# Reshaping a nanobody against a nitrite reductase subunit

A phenylalanine sits among valines, a proline and several charged side chains on the small subunit of assimilatory nitrite reductase [NAD(P)H] from Paenibacillaceae. This patch of strands and loops was the site for a nanobody design. All structures and binding effects described here were computed, not measured.

Target: MLHPVAEQLVCFYEIGNIDDFPKKVGRVVCVEETEVALFRLDDDQFYAVANRNPHPRGGTLVDGIVSDLFLYDPLYDWKISLVDGTVQAPDRGQVEVYPVVVEGKTVKLGLPACDNFLS

Starting nanobody: QVQLVESGGGSVQAGGSLRLSCAASGNTSDIYIMGWFRQAPGKEREGVAALWKIGGATYYADSVKGRFTVSLDNAKNTVYLQMNSLKPEDTALYYCAAPDPSGYGINLSDGAYNYWGQGTQVTVSA

Folding the sequences together gives this model.
Amino acid sequence: MLHPVAEQLVCFYEIGNIDDFPKKVGRVVCVEETEVALFRLDDDQFYAVANRNPHPRGGTLVDGIVSDLFLYDPLYDWKISLVDGTVQAPDRGQVEVYPVVVEGKTVKLGLPACDNFLS
Amino acid sequence: QVQLVESGGGSVQAGGSLRLSCAASGNTSDIYIMGWFRQAPGKEREGVAALWKIGGATYYADSVKGRFTVSLDNAKNTVYLQMNSLKPEDTALYYCAAPDPSGYGINLSDGAYNYWGQGTQVTVSA
Repeated sequence: MLHPVAEQLVCFYEIGNIDDFPKKVGRVVCVEETEVALFRLDDDQFYAVANRNPHPRGGTLVDGIVSDLFLYDPLYDWKISLVDGTVQAPDRGQVEVYPVVVEGKTVKLGLPACDNFLS
Repeated sequence: QVQLVESGGGSVQAGGSLRLSCAASGNTSDIYIMGWFRQAPGKEREGVAALWKIGGATYYADSVKGRFTVSLDNAKNTVYLQMNSLKPEDTALYYCAAPDPSGYGINLSDGAYNYWGQGTQVTVSA
């Protein structure tokens, strides 16, 4: 399923240095009132999802366990794709995913709706 | 397996333009991001631009913002890099690359990319 938010202007915000993010441990990043769970994997790839559990009972995602390209949520053991944010069968749900850029050692997070003038 | 082939490189004078192409073939259905990189003599390879195929988000290094544009032709499975207002500092071997597996969390670090073209030379004379 396409992610329609990514068809809008996406603005990138500096969120830190690559060394600030331990591998395989989720980190909470807050930018413009958006709370994101950021995961750095062993191959130095980053994946970013909204830090809001799609399960009806709620919760966060940052303390989940990552294996391959899937996040297993910390409360309900839902399996969530880090690639497209889909909750895997037999469960259902969607989590917003965001692009991440590493340039040199600087990590930047892409957020939609760039009304903040990108200064 | 994915194969990437760059073309369109050449020599131009400063202020000129070139359009690079990156044709992708093979099992491309799981590739969601394409990156452009360049390597000048004596320098490390650096990221230039990225395009997220779903949604069309793009990112550009500060050194090329406003001068370079990435675009995609889905029908030809080809990504383009339009380079305008070229400067001698843009002289480099240009590569396209794709991660495997990929997603929105892929970056301009060349360590995150698994498939690389052989590169196409761009030379900008003063």

Numbering runs sequentially along each chain, and residues belong to the nanobody unless identified as the target's. Initially, CDR2 placed W52 and Y59 against that phenylalanine, target F12, while CDR3 met target V97, V101 and V102.

## W52Y/Y59T/S102R

Predicted binding was far weaker with W52Y/Y59T/S102R. W52 had covered target F12, P99 and V101, and Y59 had hydrogen-bonded to target E103 and K108. Smaller side chains probably left this patch underfilled, though the variant could not be placed reliably.

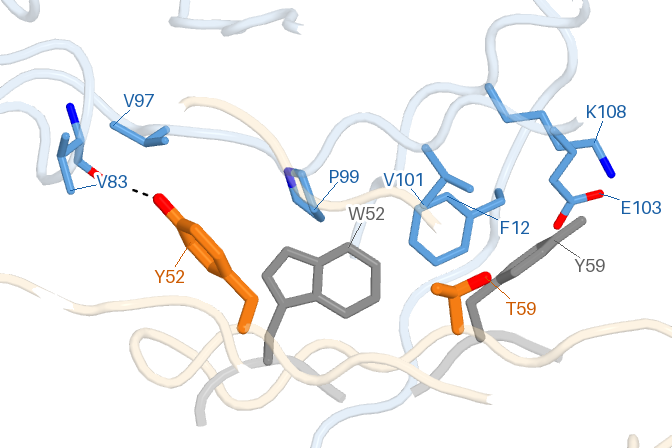
Y59T and W52Y near target F12, V101 and E103, with old side chains gray, new ones orange and target residues blue. Here and below, any dashes link polar atoms that lie close in one sampled model; the text counts only contacts that most of the models share.

## G55S/T58D/G103S

G55S/T58D/G103S gave a predicted loss. The original residues had only grazed the target, and the new binding geometry was uncertain, so contacts do not explain the result.

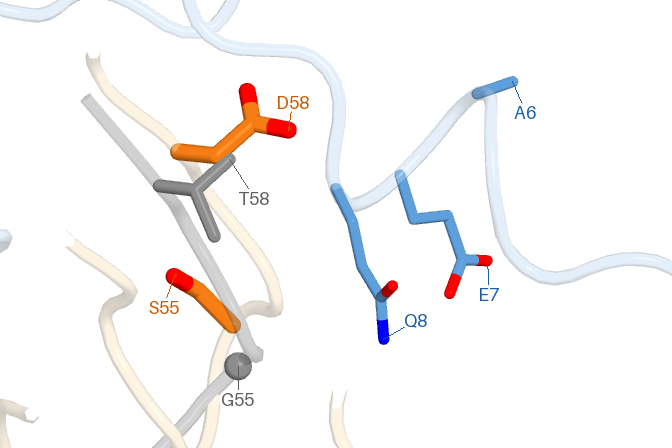
G55S and T58D beside target A6, E7 and Q8.

## W52M/S102F/L108W

The predicted effect of W52M/S102F/L108W was strongly negative. No dependable pose emerged. Flexible methionine may have replaced the broad tryptophan ring poorly, while a bulkier residue 108 may have crowded target V101.

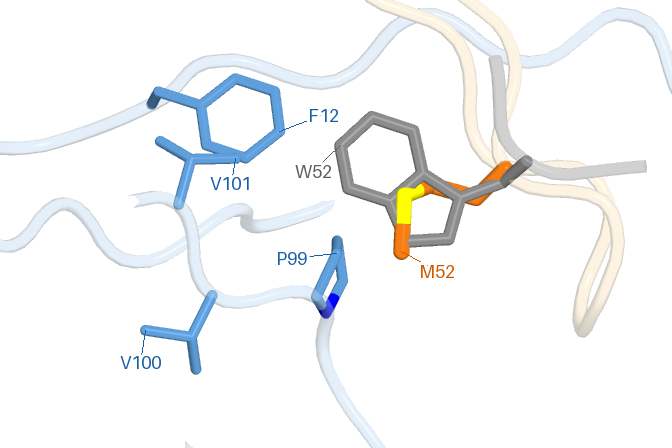
W52M with target F12, P99 and V101.

## I33V/G55Y/I106Y

I33V/G55Y/I106Y produced a predicted gain and became the best design so far. Where glycine had made little contact, Y55 lay against target Q8, V10 and P112, hydrogen-bonded to target E96, and paired its backbone with target A6 and Q8. Tyrosine suits such a mixed surface, offering both a nonpolar ring and a polar hydroxyl.

Y106 replaced glancing contacts with packing against target P99 and a hydrogen bond to the backbone of target V83. The pose shifted, bringing M34 and K53 against target L2, which V33 only brushed. No substitution can take sole credit.

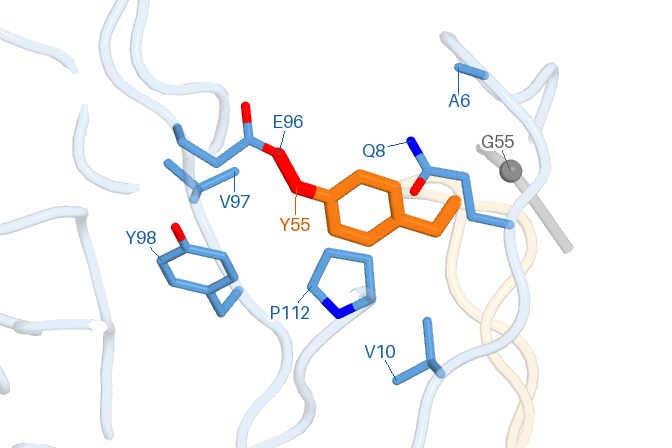
G55Y among target Q8, V10, E96 and P112.

## Y32E/W52F/A57F

Adding Y32E/W52F/A57F was expected to make a much weaker binder. Y32 had rested on target V83, and A57 on target V10. With no trustworthy pose, plausible causes include a charge beside valine, a smaller ring at 52 and crowding at 57.

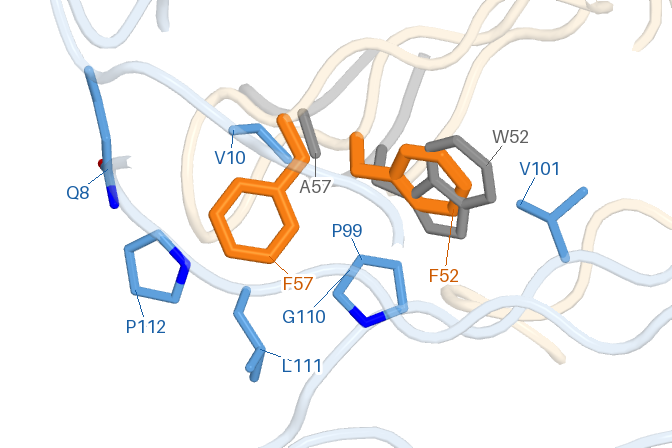
W52F and A57F near target V10, P99 and V101.

## M34V/L51I/A57G

M34V/L51I/A57G brought a large predicted loss. M34 and L51 had contacted target L2, and glycine removed the methyl group facing target V10. Even these conservative substitutions may have loosened the fit, although the new arrangement was unresolved.

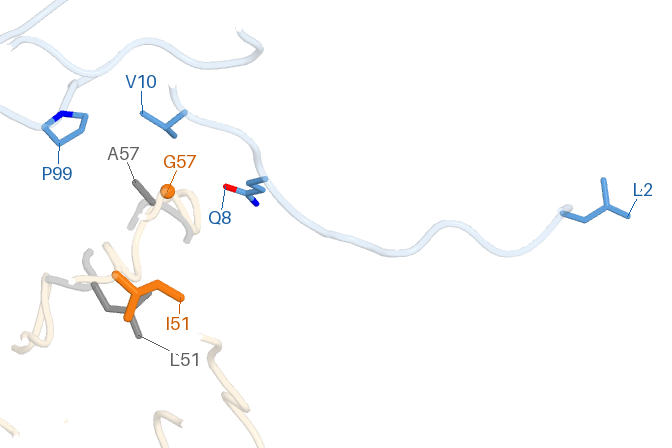
A57G and L51I with target L2 and V10.

## V33N/K53Q/Y59H

With V33N/K53Q/Y59H, predicted binding fell sharply. K53 had leaned on target L2, while Y59 had reached target E103 and K108. The shorter histidine might not span that distance, but no reliable structure showed this.

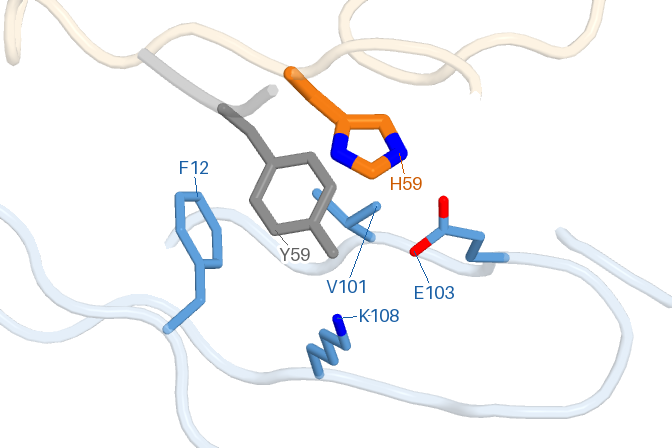
Y59H beside target F12, V101, E103 and K108.

## Y55G/G103L/Y106R

Y55G/G103L/Y106R had a strongly negative predicted effect. It removed the tyrosine rings lying against target V10 and P99, probably sacrificing packing. Leucine may also have disturbed the hydrogen bond from the G103 backbone to target Y47. The variant's placement was uncertain.

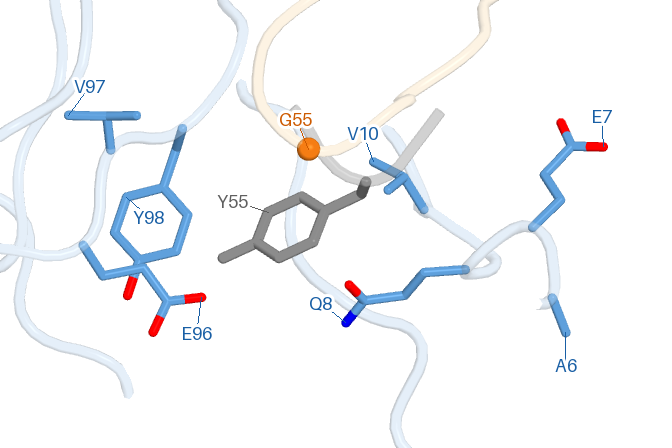
Y55G near target Q8, V10 and E96.

## G56N/Y59N/Y106E

Much weaker binding was predicted for G56N/Y59N/Y106E. Asparagine and glutamate seem poor replacements for rings that had covered nonpolar target F12 and P99, though their own contacts could not be established.

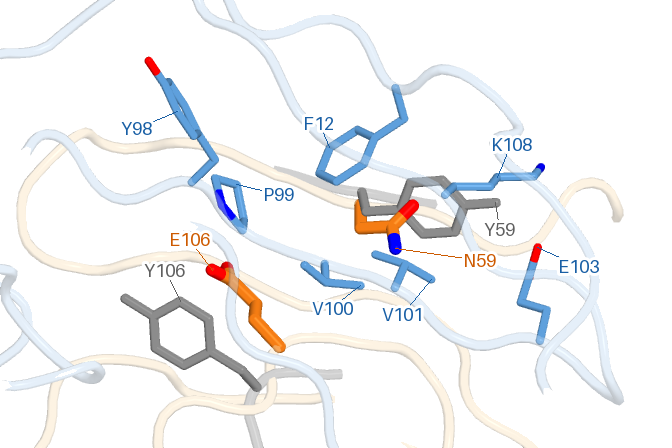
Y59N and Y106E laid onto the earlier design's pose, near target F12, P99 and V101.

## G56N/N107K/L108D

G56N/N107K/L108D was expected to be a far weaker binder. N107 had hydrogen-bonded to the backbone of target D44, and L108 had nestled against target V101 and E103. No clear pose resulted, but aspartate would plausibly lose that packing and repel the target glutamate.

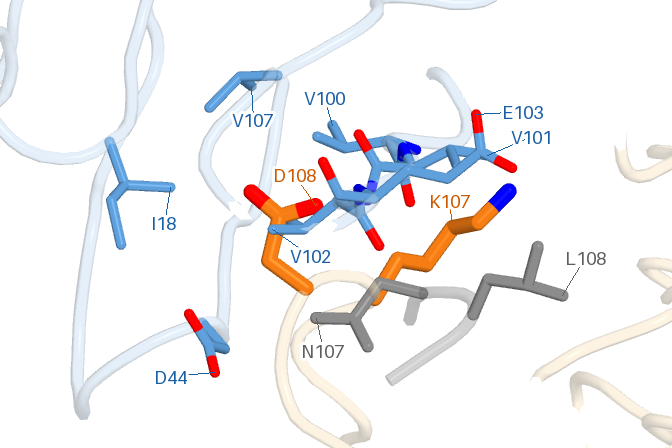
N107K and L108D laid onto the earlier design's pose, near target D44, V101 and E103.

## I31W/K53H/I54Y

A large predicted loss followed I31W/K53H/I54Y. I31 had contacted target M1 and L2, and I54 target V97 and P99. Larger rings may not have fitted there, though the modelled complex was too uncertain to tell.

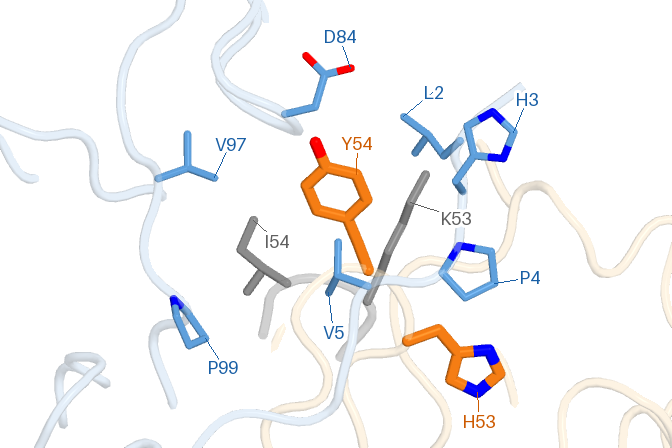
I54Y and K53H with target L2, V97 and P99.

## Y32N/Y106F/A112R

Predicted binding was stronger with Y32N/Y106F/A112R, which joined the earlier substitutions in the best design so far. Lacking a hydroxyl, F106 gave up the hydrogen bond to target V83 and instead paired its backbone with target V100 and V102, as neighbouring strands do. N32 only skimmed target V83, where tyrosine had packed, and R112 made faint contact with target D44.

The pose shifted again. Y55 gained contact with target P99 and a hydrogen bond to the backbone of target V97, while A24 left target M1, and M34 and K53 left target L2. Better backbone pairing may have outweighed these losses, but the substitutions were not tested separately.

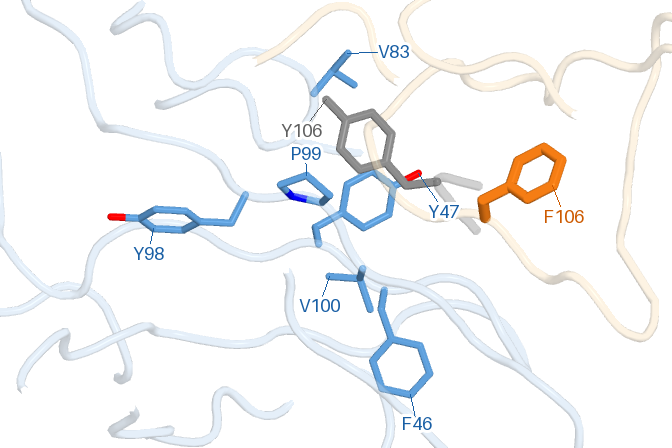
Y106F among target Y47, V83, P99 and V100.

## P101L/F106Y/S109F

For P101L/F106Y/S109F, the predicted effect was strongly negative. Residue 106 lost its backbone pairing, residue 109 lost its hydrogen bond to the backbone of target G104, and residue 101 loosened from target L69. L108 also stopped packing against target V101. Since Y106 had appeared in an earlier predicted gain, a wider disturbance of CDR3 seems likelier than simple intolerance of tyrosine.

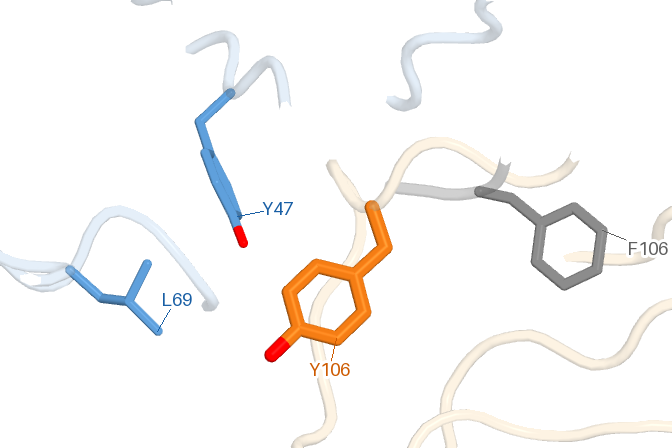
F106Y near target Y47 and L69, with the old binder laid onto the new pose.

## Y55N/Y59N/S109A

Y55N/Y59N/S109A made predicted binding much weaker. The variant had no convincing placement. Asparagine can form hydrogen bonds, but probably lacked tyrosine's reach toward target E96, E103 and K108, and alanine had no hydroxyl to offer target G104.

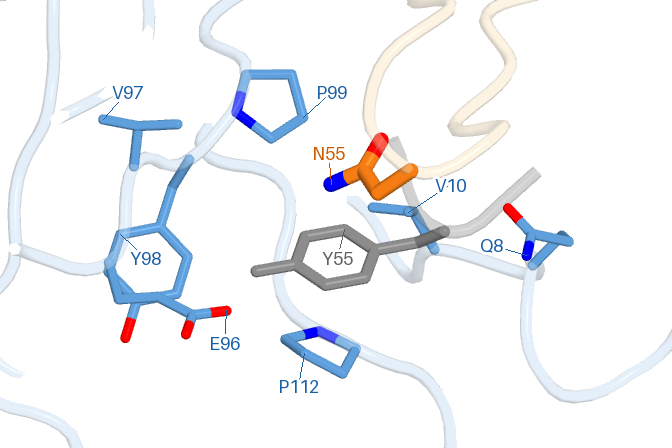
Y55N beside target V10, E96, P99 and P112.

## Y59P/G103A/R112Y

Y59P/G103A/R112Y led to a large predicted loss. G103 and R112 had scarcely met the target, so suspicion falls on proline, which removed the ring covering target F12 and could distort the backbone. An unreliable pose left the cause open.

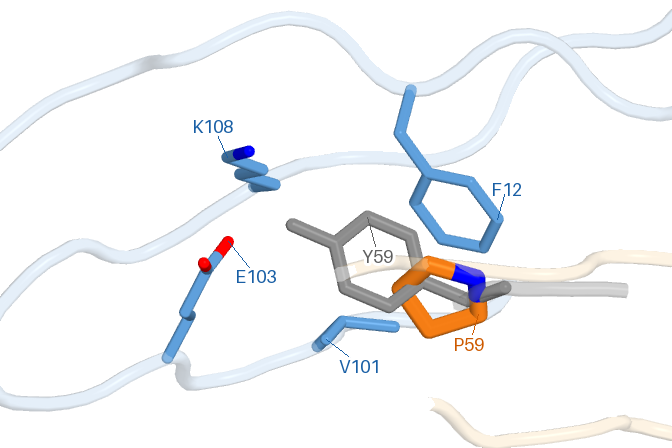
Y59P with target F12, V101, E103 and K108.

## What this target wants

The best design overall came from the Y32N/Y106F/A112R variant and carried Y32N/I33V/G55Y/I106F/A112R relative to the start. It was expected to be a far stronger binder than the starting nanobody, with moderate confidence in its modelled interface.

Final nanobody: QVQLVESGGGSVQAGGSLRLSCAASGNTSDINVMGWFRQAPGKEREGVAALWKIYGATYYADSVKGRFTVSLDNAKNTVYLQMNSLKPEDTALYYCAAPDPSGYGFNLSDGRYNYWGQGTQVTVSA

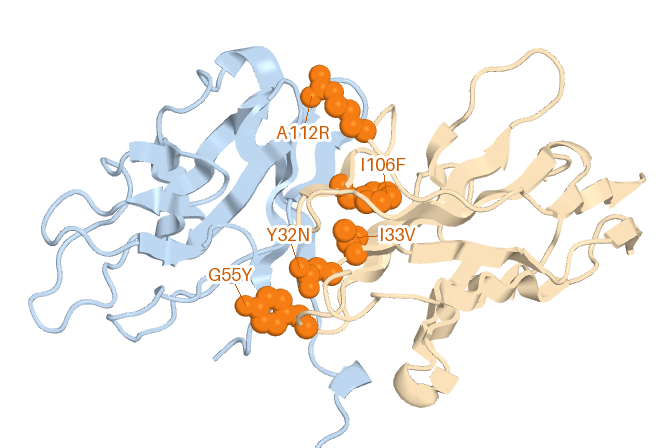
The final complex, with the target pale blue, the binder pale orange and side chains that differ from the start as orange spheres.

The predictions favor an aromatic CDR2: tryptophan at 52 over target F12, P99 and V101, and tyrosines at 55 and 59 that combine packing with hydrogen bonds to target E96, E103 and K108. Nonpolar I54 and small A57 fill in against target V97 and V10, respectively.

In CDR3, they favor backbone pairing with target V100 and V102 through Y104, F106 and L108, supported by P101 against target L69 and a small hydrogen-bonding serine at 109.

They disfavor shrinking the CDR2 aromatics or putting charges at 106 and 108. Every variant that did so suffered a large predicted loss, although each carried other substitutions that may have contributed.